Designing a minibinder against an RNA polymerase sigma-70 factor

This site mixes two kinds of chemistry. Its helices expose nonpolar phenylalanine, proline, cysteine and methionine side chains close to lysines, an arginine and a glutamate, so a binder has to cover an oily surface while accommodating the charges around it. The target is an RNA polymerase sigma-70 factor from Prolixibacteraceae, possibly just one domain of it. All structures and outcomes here come from computer prediction, with nothing measured in the lab.

Target sequence: MDFTSNKWLKEVGGFKYFFERQYPSLCIFANNYLQDKEVSADIVQEAFVYVWSKRECIRDAAAARSYLYKYTKNHCLNFLRDSKRHQGILTEQMESQKFYRDNLIEQEAYEIIYQAIKDLSSQSQQVIELSLDGLSNKEIADKLDITVNTVKTIKQRAFKTLRRVLSPSLFTFLCMFSEN

Starting binder, 66 residues: MSRRERLVDEAYDLLIEIFEMKQDGISKKELKKVLRRLREILEETGDPTIRTLYEAGEMAVRAYRN

Structure prediction before any mutation:
Amino acid sequence: MDFTSNKWLKEVGGFKYFFERQYPSLCIFANNYLQDKEVSADIVQEAFVYVWSKRECIRDAAAARSYLYKYTKNHCLNFLRDSKRHQGILTEQMESQKFYRDNLIEQEAYEIIYQAIKDLSSQSQQVIELSLDGLSNKEIADKLDITVNTVKTIKQRAFKTLRRVLSPSLFTFLCMFSEN
Amino acid sequence: MSRRERLVDEAYDLLIEIFEMKQDGISKKELKKVLRRLREILEETGDPTIRTLYEAGEMAVRAYRN
């Protein structure tokens, strides 16, 4: 199976294989937030539906995995926000899961970046999220029915906000990631 | 705002410009001009933030094929 291109994501068999590899780790990742295996599984399954729906725009397996964790984290945090008065549990349950050691490093970077993106204006958040989904400035402009220059202006405003809350290393990581 | 702070702000803007030029398919020669300015700011200041930005920009330009 060639994991360096998105050809296999477009085929049902290739997507099933990708699902089977990622699903257990993603469920454990979600459960670290929620402490609710049923809700965690529901959110993770929706993440895979999201990746399937975007498969034409996903460059390779690494990008698909990044979208899975981004989606899953965002929806876990949204769920916790809706039920926040029940939750002192999350911080105690984020103790090490050695199963996820390598994924956790990427996840921590994505966690900080995603939180910063959620604090952007709606317009800035929309443009940055499409960029992280792999759309070029031209594709974003076409999708939103605005000019490429307007996309660039919105991204510049978003980056100005993000550089105030991200370390230089995370800011450069965001720049490289948004290139996908 | 001090000169150092202004140069840090400029360094961020230069890095953003490098990534936007790559998206626009601008030639590697033009990217190198922007990277050179970023290097000049690093050499003047010795600032660790600017060093992080320069190293990312240098990597991005080196890997660029256009």

The binder meets the target with helix 1 (D9 to D24) and helix 3 (T49, T52 and A56). Below, mutated residues are the binder's, and residues numbered above 100 are the target's. Each design is made from, and compared with, the best one so far, called the parent sequence.

Design 1. K22→R changes a helix 1 lysine that packs and forms a salt bridge with target E179, and R65→H changes a loop residue with no steady contact. Swapping these in is predicted to make a stronger binder, which becomes the parent sequence. R22 keeps both interactions, while binder E20 trades target N137 and K155 for a hydrogen bond to Q156. Arginine's broad charged group may suit E179, but neither mutation is tested alone.

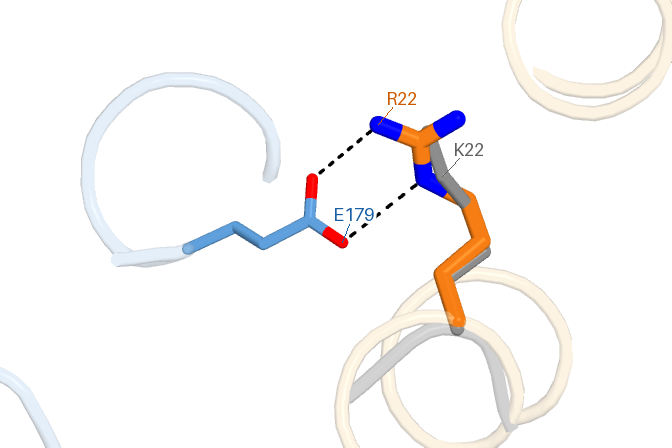
K22→R beside target E179, with the old side chain gray, the new one orange and target residues blue. In every panel, a dashed line is a polar contact in that particular model; the text goes by what most predictions agree on, which may be fewer bonds.

Design 2. D9→E, F19→M, Q23→M and A56→V alter a salt bridge to R163 and packing against C175/M176, E179 and T172, respectively. Were the binder to take these on, the predicted result would be a large loss of binding. The model cannot place it reliably. Losing the F19 ring or crowding position 56 could be responsible.

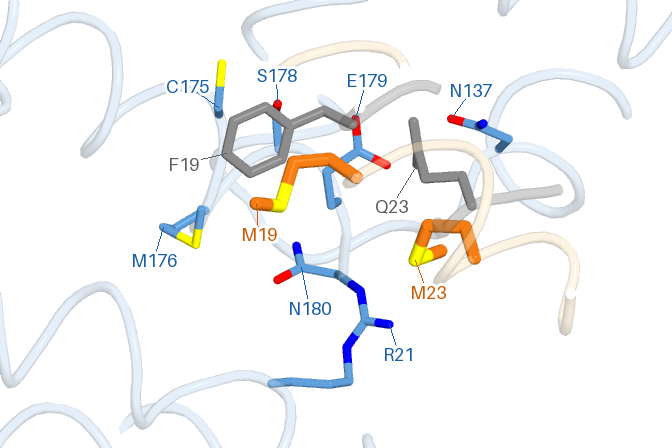
Q23→M and F19→M near target C175, M176 and E179.

Design 3. Y12→F, L15→K, E20→D and E55→L come together. Y12 rests on R163 and F171, L15 on F171, and E20 hydrogen-bonds to Q156; E55 has no regular partner. The variant is computed to underperform the parent sequence badly, with no dependable binding position. Removing the tyrosine hydroxyl and shortening E20 are both possible costs, but they cannot be separated from the other changes.

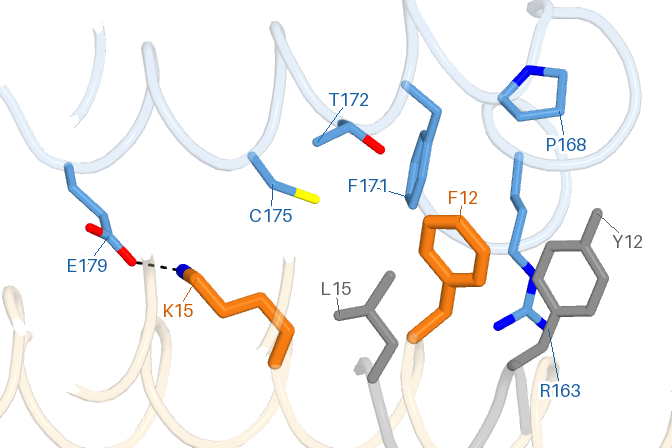
Y12→F and L15→K near target R163, F171 and T172.

Design 4. D9→E, L15→F and Q23→N change the residues that meet R163, F171 and E179, and P48→E lies off the interface. The modelled grip on the target loosens. E9 keeps the salt bridge and F15 reaches F171, T172 and C175, but the binder shifts. N23 only grazes N137 and E179, and the E20 hydrogen bond and R22 packing disappear. Extra packing at position 15 apparently does not repay these losses.

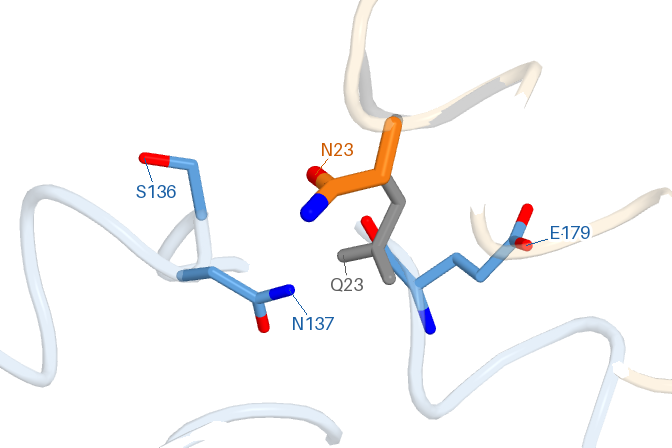
Q23→N near target N137 and E179.

Design 5. L15→E and F19→Y replace residues lying on F171 and C175/M176. In helix 3, L53→G removes a side chain that brushes F171 and T172, and M59→R changes one without steady contact. This variant is predicted to bind far less strongly than the parent sequence. In a shifted pose, E15 hydrogen-bonds to T172 and Y19 to S131, while R22 loses E179 and E20 loses Q156. The new polar groups may pull the binder out of register, and glycine may weaken helix 3.

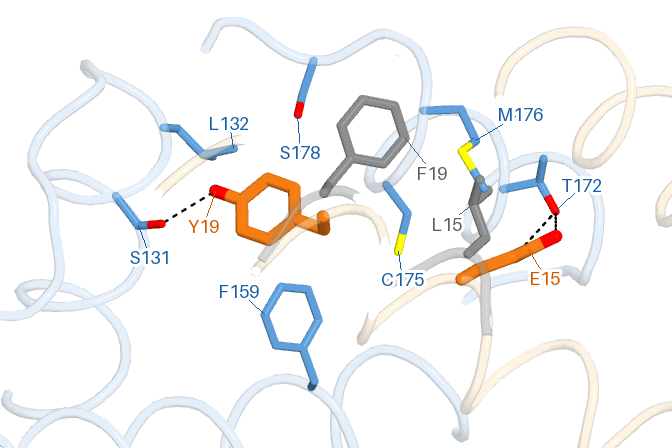
F19→Y and L15→E near target S131, F159, T172 and C175.

Design 6. D13→E lengthens a salt-bridge partner of R163, I16→Y enlarges the residue on F159 and F171, and E20→Q neutralizes the partner of Q156. A60→D is away from the contacts. These swaps are expected to leave a much weaker binder. No trustworthy complex emerges; a tyrosine may be too large to sit against the two target rings.

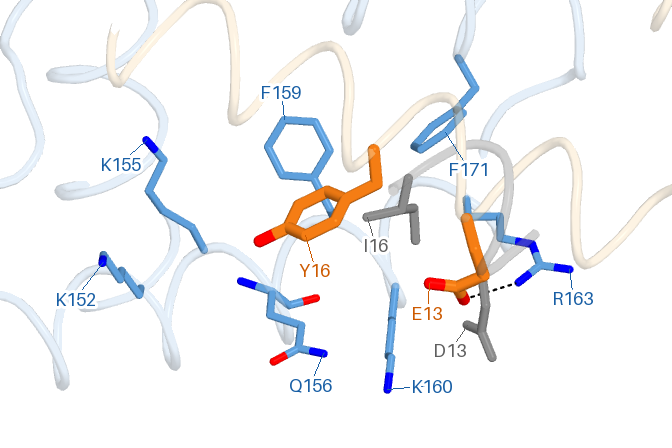
I16→Y and D13→E near target F159, R163 and F171.

Design 7. Y12→L removes the ring lying against R163 and F171, and H65→N changes the loop residue that has no lasting contact. The predicted result is a steep loss of binding, and the binder's placement becomes uncertain. Y12 is the only interface residue changed, making it the likelier cause. A flat ring can lie against both arginine and phenylalanine in a way that leucine cannot.

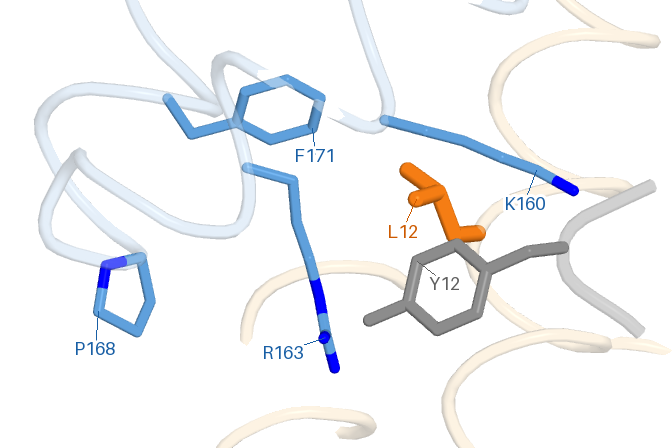
Y12→L near target R163 and F171.

Design 8. R22→Y, T49→Y and A56→Q replace the partners of E179, P168 and T172, while A63→R lies outside the interface. In the prediction, this binder falls far short of the parent sequence and finds no convincing pose. Tyrosine cannot supply the R22 salt bridge, and the larger helix 3 side chains may hold the binder off the surface.

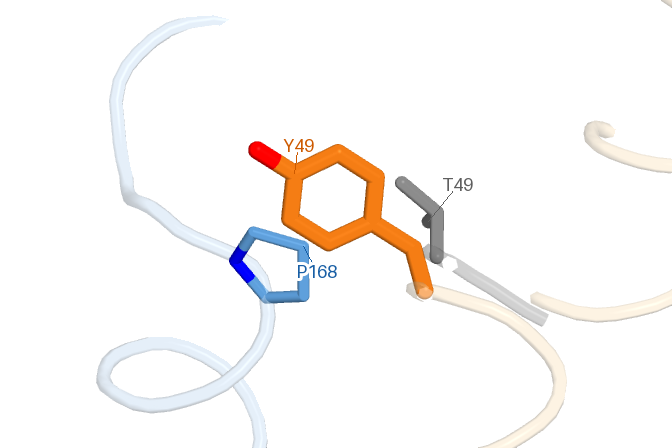
T49→Y beside target P168.

Design 9. I16→F and E20→R change the contacts with F159/F171 and Q156. They come with L53→E, at the edge of F171 and T172, and M59→R, off the interface. The predicted grip loosens sharply, leaving no reliable structure of the complex. A ring at 16 may again be too bulky, and R20 brings positive charge toward target K152 and K155.

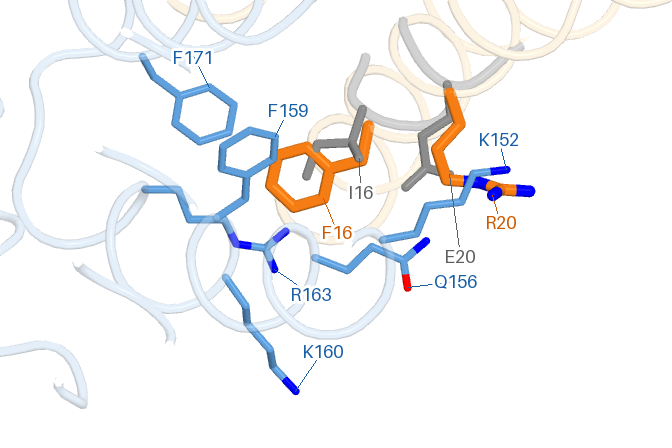
I16→F and E20→R near target K152, Q156, F159 and F171.

Design 10. L15→R replaces the leucine on F171, and E20→D shortens the side chain bonded to Q156. The variant seems, in the model, to bind about as strongly as the parent sequence, which is kept. The binder shifts, with new salt bridges from R15 to E179 and D20 to K155, while those from D13 to R163 and R22 to E179 break. Gains and losses appear to cancel.

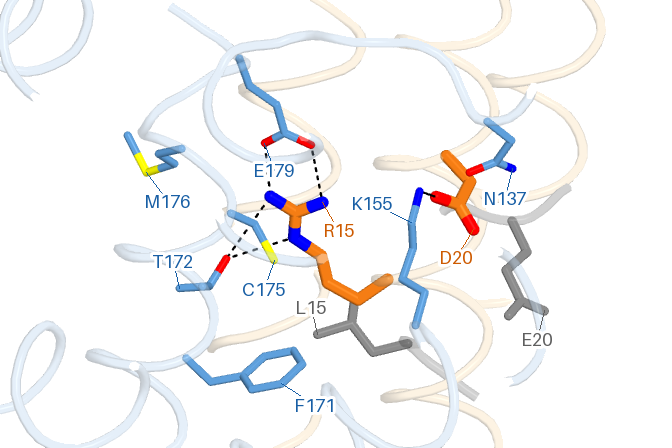
L15→R and E20→D near target K155, F171 and E179.

Design 11. E20→D again shortens the partner of Q156, now alongside R62→K, which has no steady contact in helix 3. The swap is predicted to give a weaker binder. The pose moves and D20 finds no lasting partner. Aspartate is probably too short to reach Q156, and in design 10 the arrangement adopted with R15 may have offset that loss.

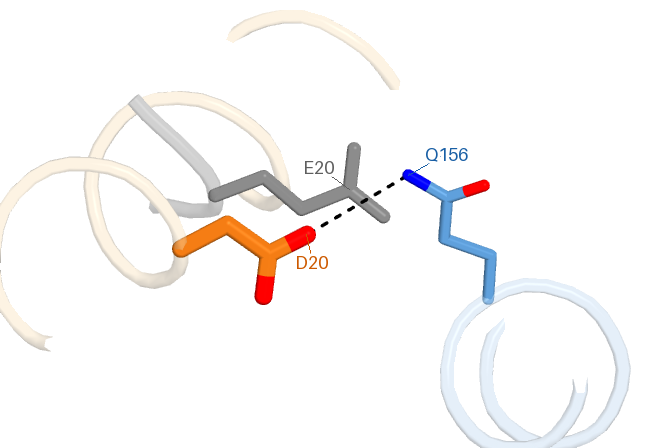
E20→D beside target Q156.

Design 12. I16→V trims the residue on F159 and F171, and T52→I makes the one on P168 nonpolar. L7→K and E17→L change helix 1 positions without regular contacts. The predicted result is an improvement in binding, and this becomes the parent sequence. V16 and I52 keep the same partners, though L15 leaves F171. Isoleucine plausibly suits the proline ring better than threonine, but the contacts do not show which mutation helps.

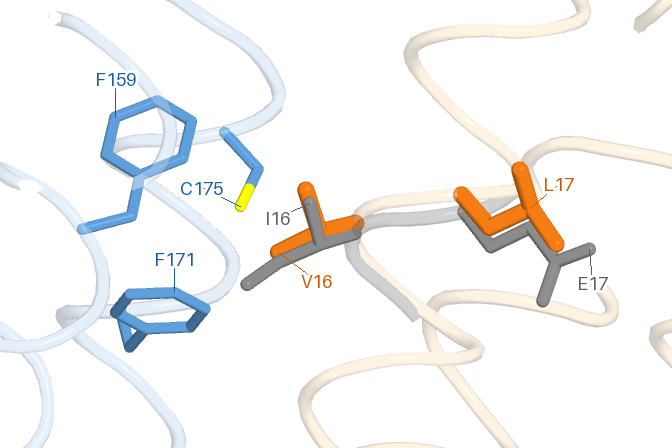
I16→V and E17→L, with target F159, F171 and C175.

Design 13. Y12→T, F19→M and I52→V shrink the residues on R163/F171, C175/M176 and P168, and D24→S removes the charge paired with K152. The variant is computed to perform far below the parent sequence. The three packing positions keep their partners, but S24 has none, and the shifted binder loses the E20–Q156 and Q23–E179 contacts. New salt bridges from D9 to R164 and E20 to K155 seemingly cannot make up for this and for the smaller side chains.

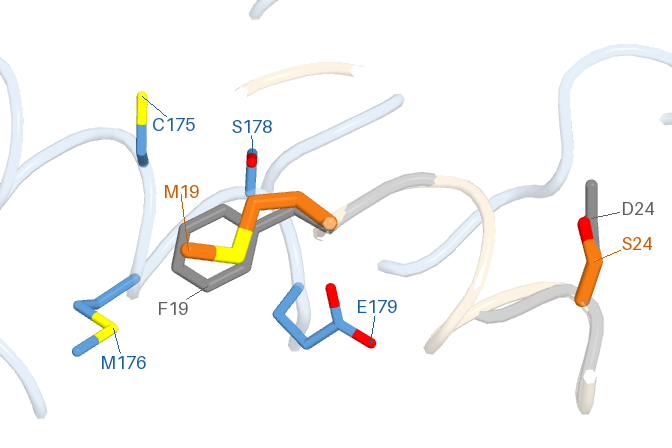
F19→M and D24→S, with target C175, M176 and E179.

Design 14. D9→N neutralizes a partner of R163, V16→A cuts back the residue on F159 and F171, and F19→W and T49→Y add bulk against C175/M176 and P168. The modelled grip becomes much looser, with no settled pose. Alanine may leave a gap while the larger rings crowd their sites.

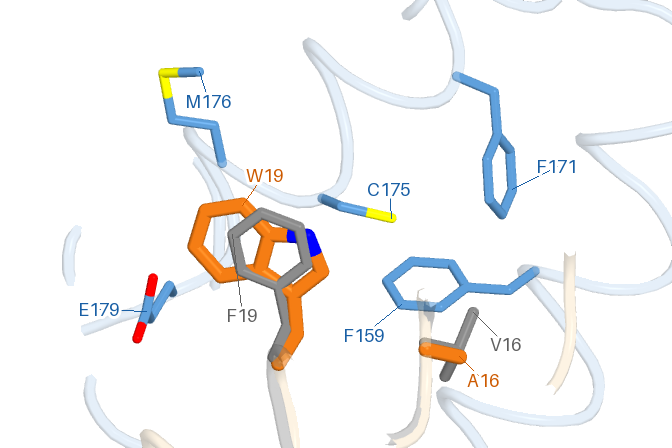
F19→W and V16→A near target F159, F171, C175 and M176.

Design 15. R22→S removes the charge paired with E179. In helix 3, T49→D changes a residue on P168, L53→H one that skims T172, and A56→L one packed against T172. Binding is expected to be far weaker than with the parent sequence, and the complex cannot be modelled with confidence. The missing salt bridge, a charge against proline and crowding at 56 are all plausible causes.

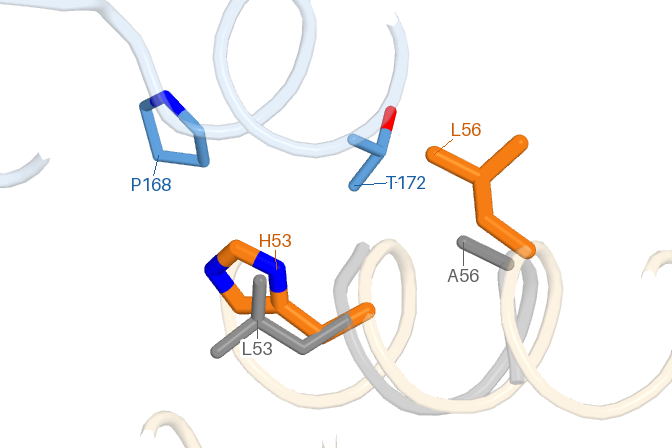
A56→L and L53→H near target P168 and T172.

Design 16. Y12→I and F19→W change the rings resting on R163/F171 and C175/M176. Swapping them in is predicted to weaken the binder greatly, and no clear docking position remains. Either could be responsible, since isoleucine lacks the flat face of tyrosine and tryptophan needs more room than phenylalanine.

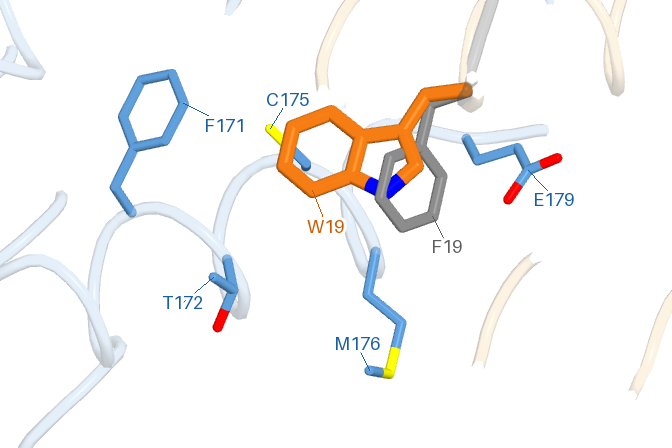
F19→W near target C175 and M176.

Design 17. Y12→I appears with Q23→R, D24→E and I52→L, changing the partners of R163/F171, E179, K152 and P168. The predicted result is a large loss of binding, with the binder's position unresolved. Losing Y12 fits the earlier pattern, although the other mutations may contribute.

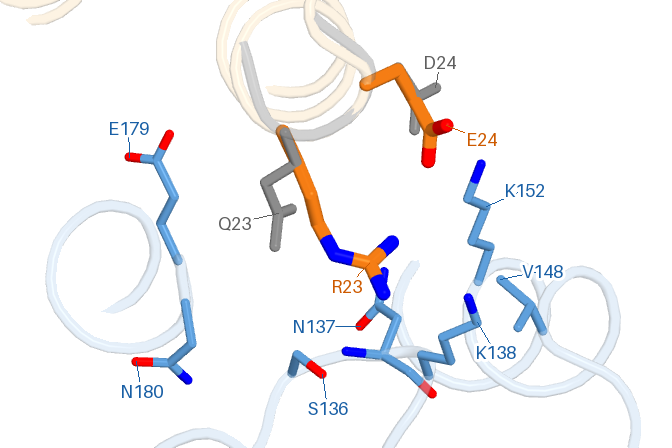
Q23→R and D24→E near target N137, K152 and E179.

The best binder overall is design 12, which carries L7→K, I16→V, E17→L, K22→R, T52→I and R65→H. It is predicted to bind far better than the starting design, with a confidently modelled interface.

Final sequence: MSRRERKVDEAYDLLVLIFEMRQDGISKKELKKVLRRLREILEETGDPTIRILYEAGEMAVRAYHN

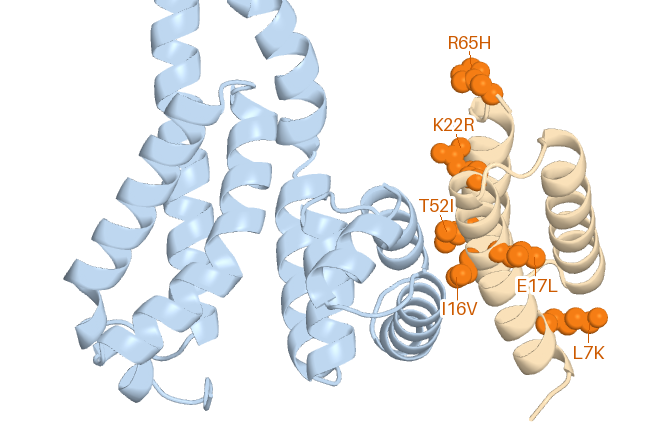
The final complex, with the target pale blue, the binder pale orange and side chains that differ from the start shown as orange spheres.

The predictions favor a nonpolar strip along binder helix 1: tyrosine at 12 against target R163 and F171, a medium branched residue such as valine at 16 against F159 and F171, and phenylalanine at 19 against C175 and M176. Every design replacing Y12 or F19 fares far worse, though always with other mutations present. Position 15, a leucine that ends up on T172, can take arginine in at least one combination.

Around this strip, the favored polar partners are aspartates at 9 and 13 for R163, glutamate at 20 for Q156, aspartate at 24 for K152, and arginine at 22 with glutamine at 23 for E179. On helix 3, the preferred set is T49 and I52 over P168, with a small alanine at 56 against T172. The predictions argue against rings at 16 or 49, larger residues at 56, removing the positive charge at 22, and shortening E20 without a compensating contact.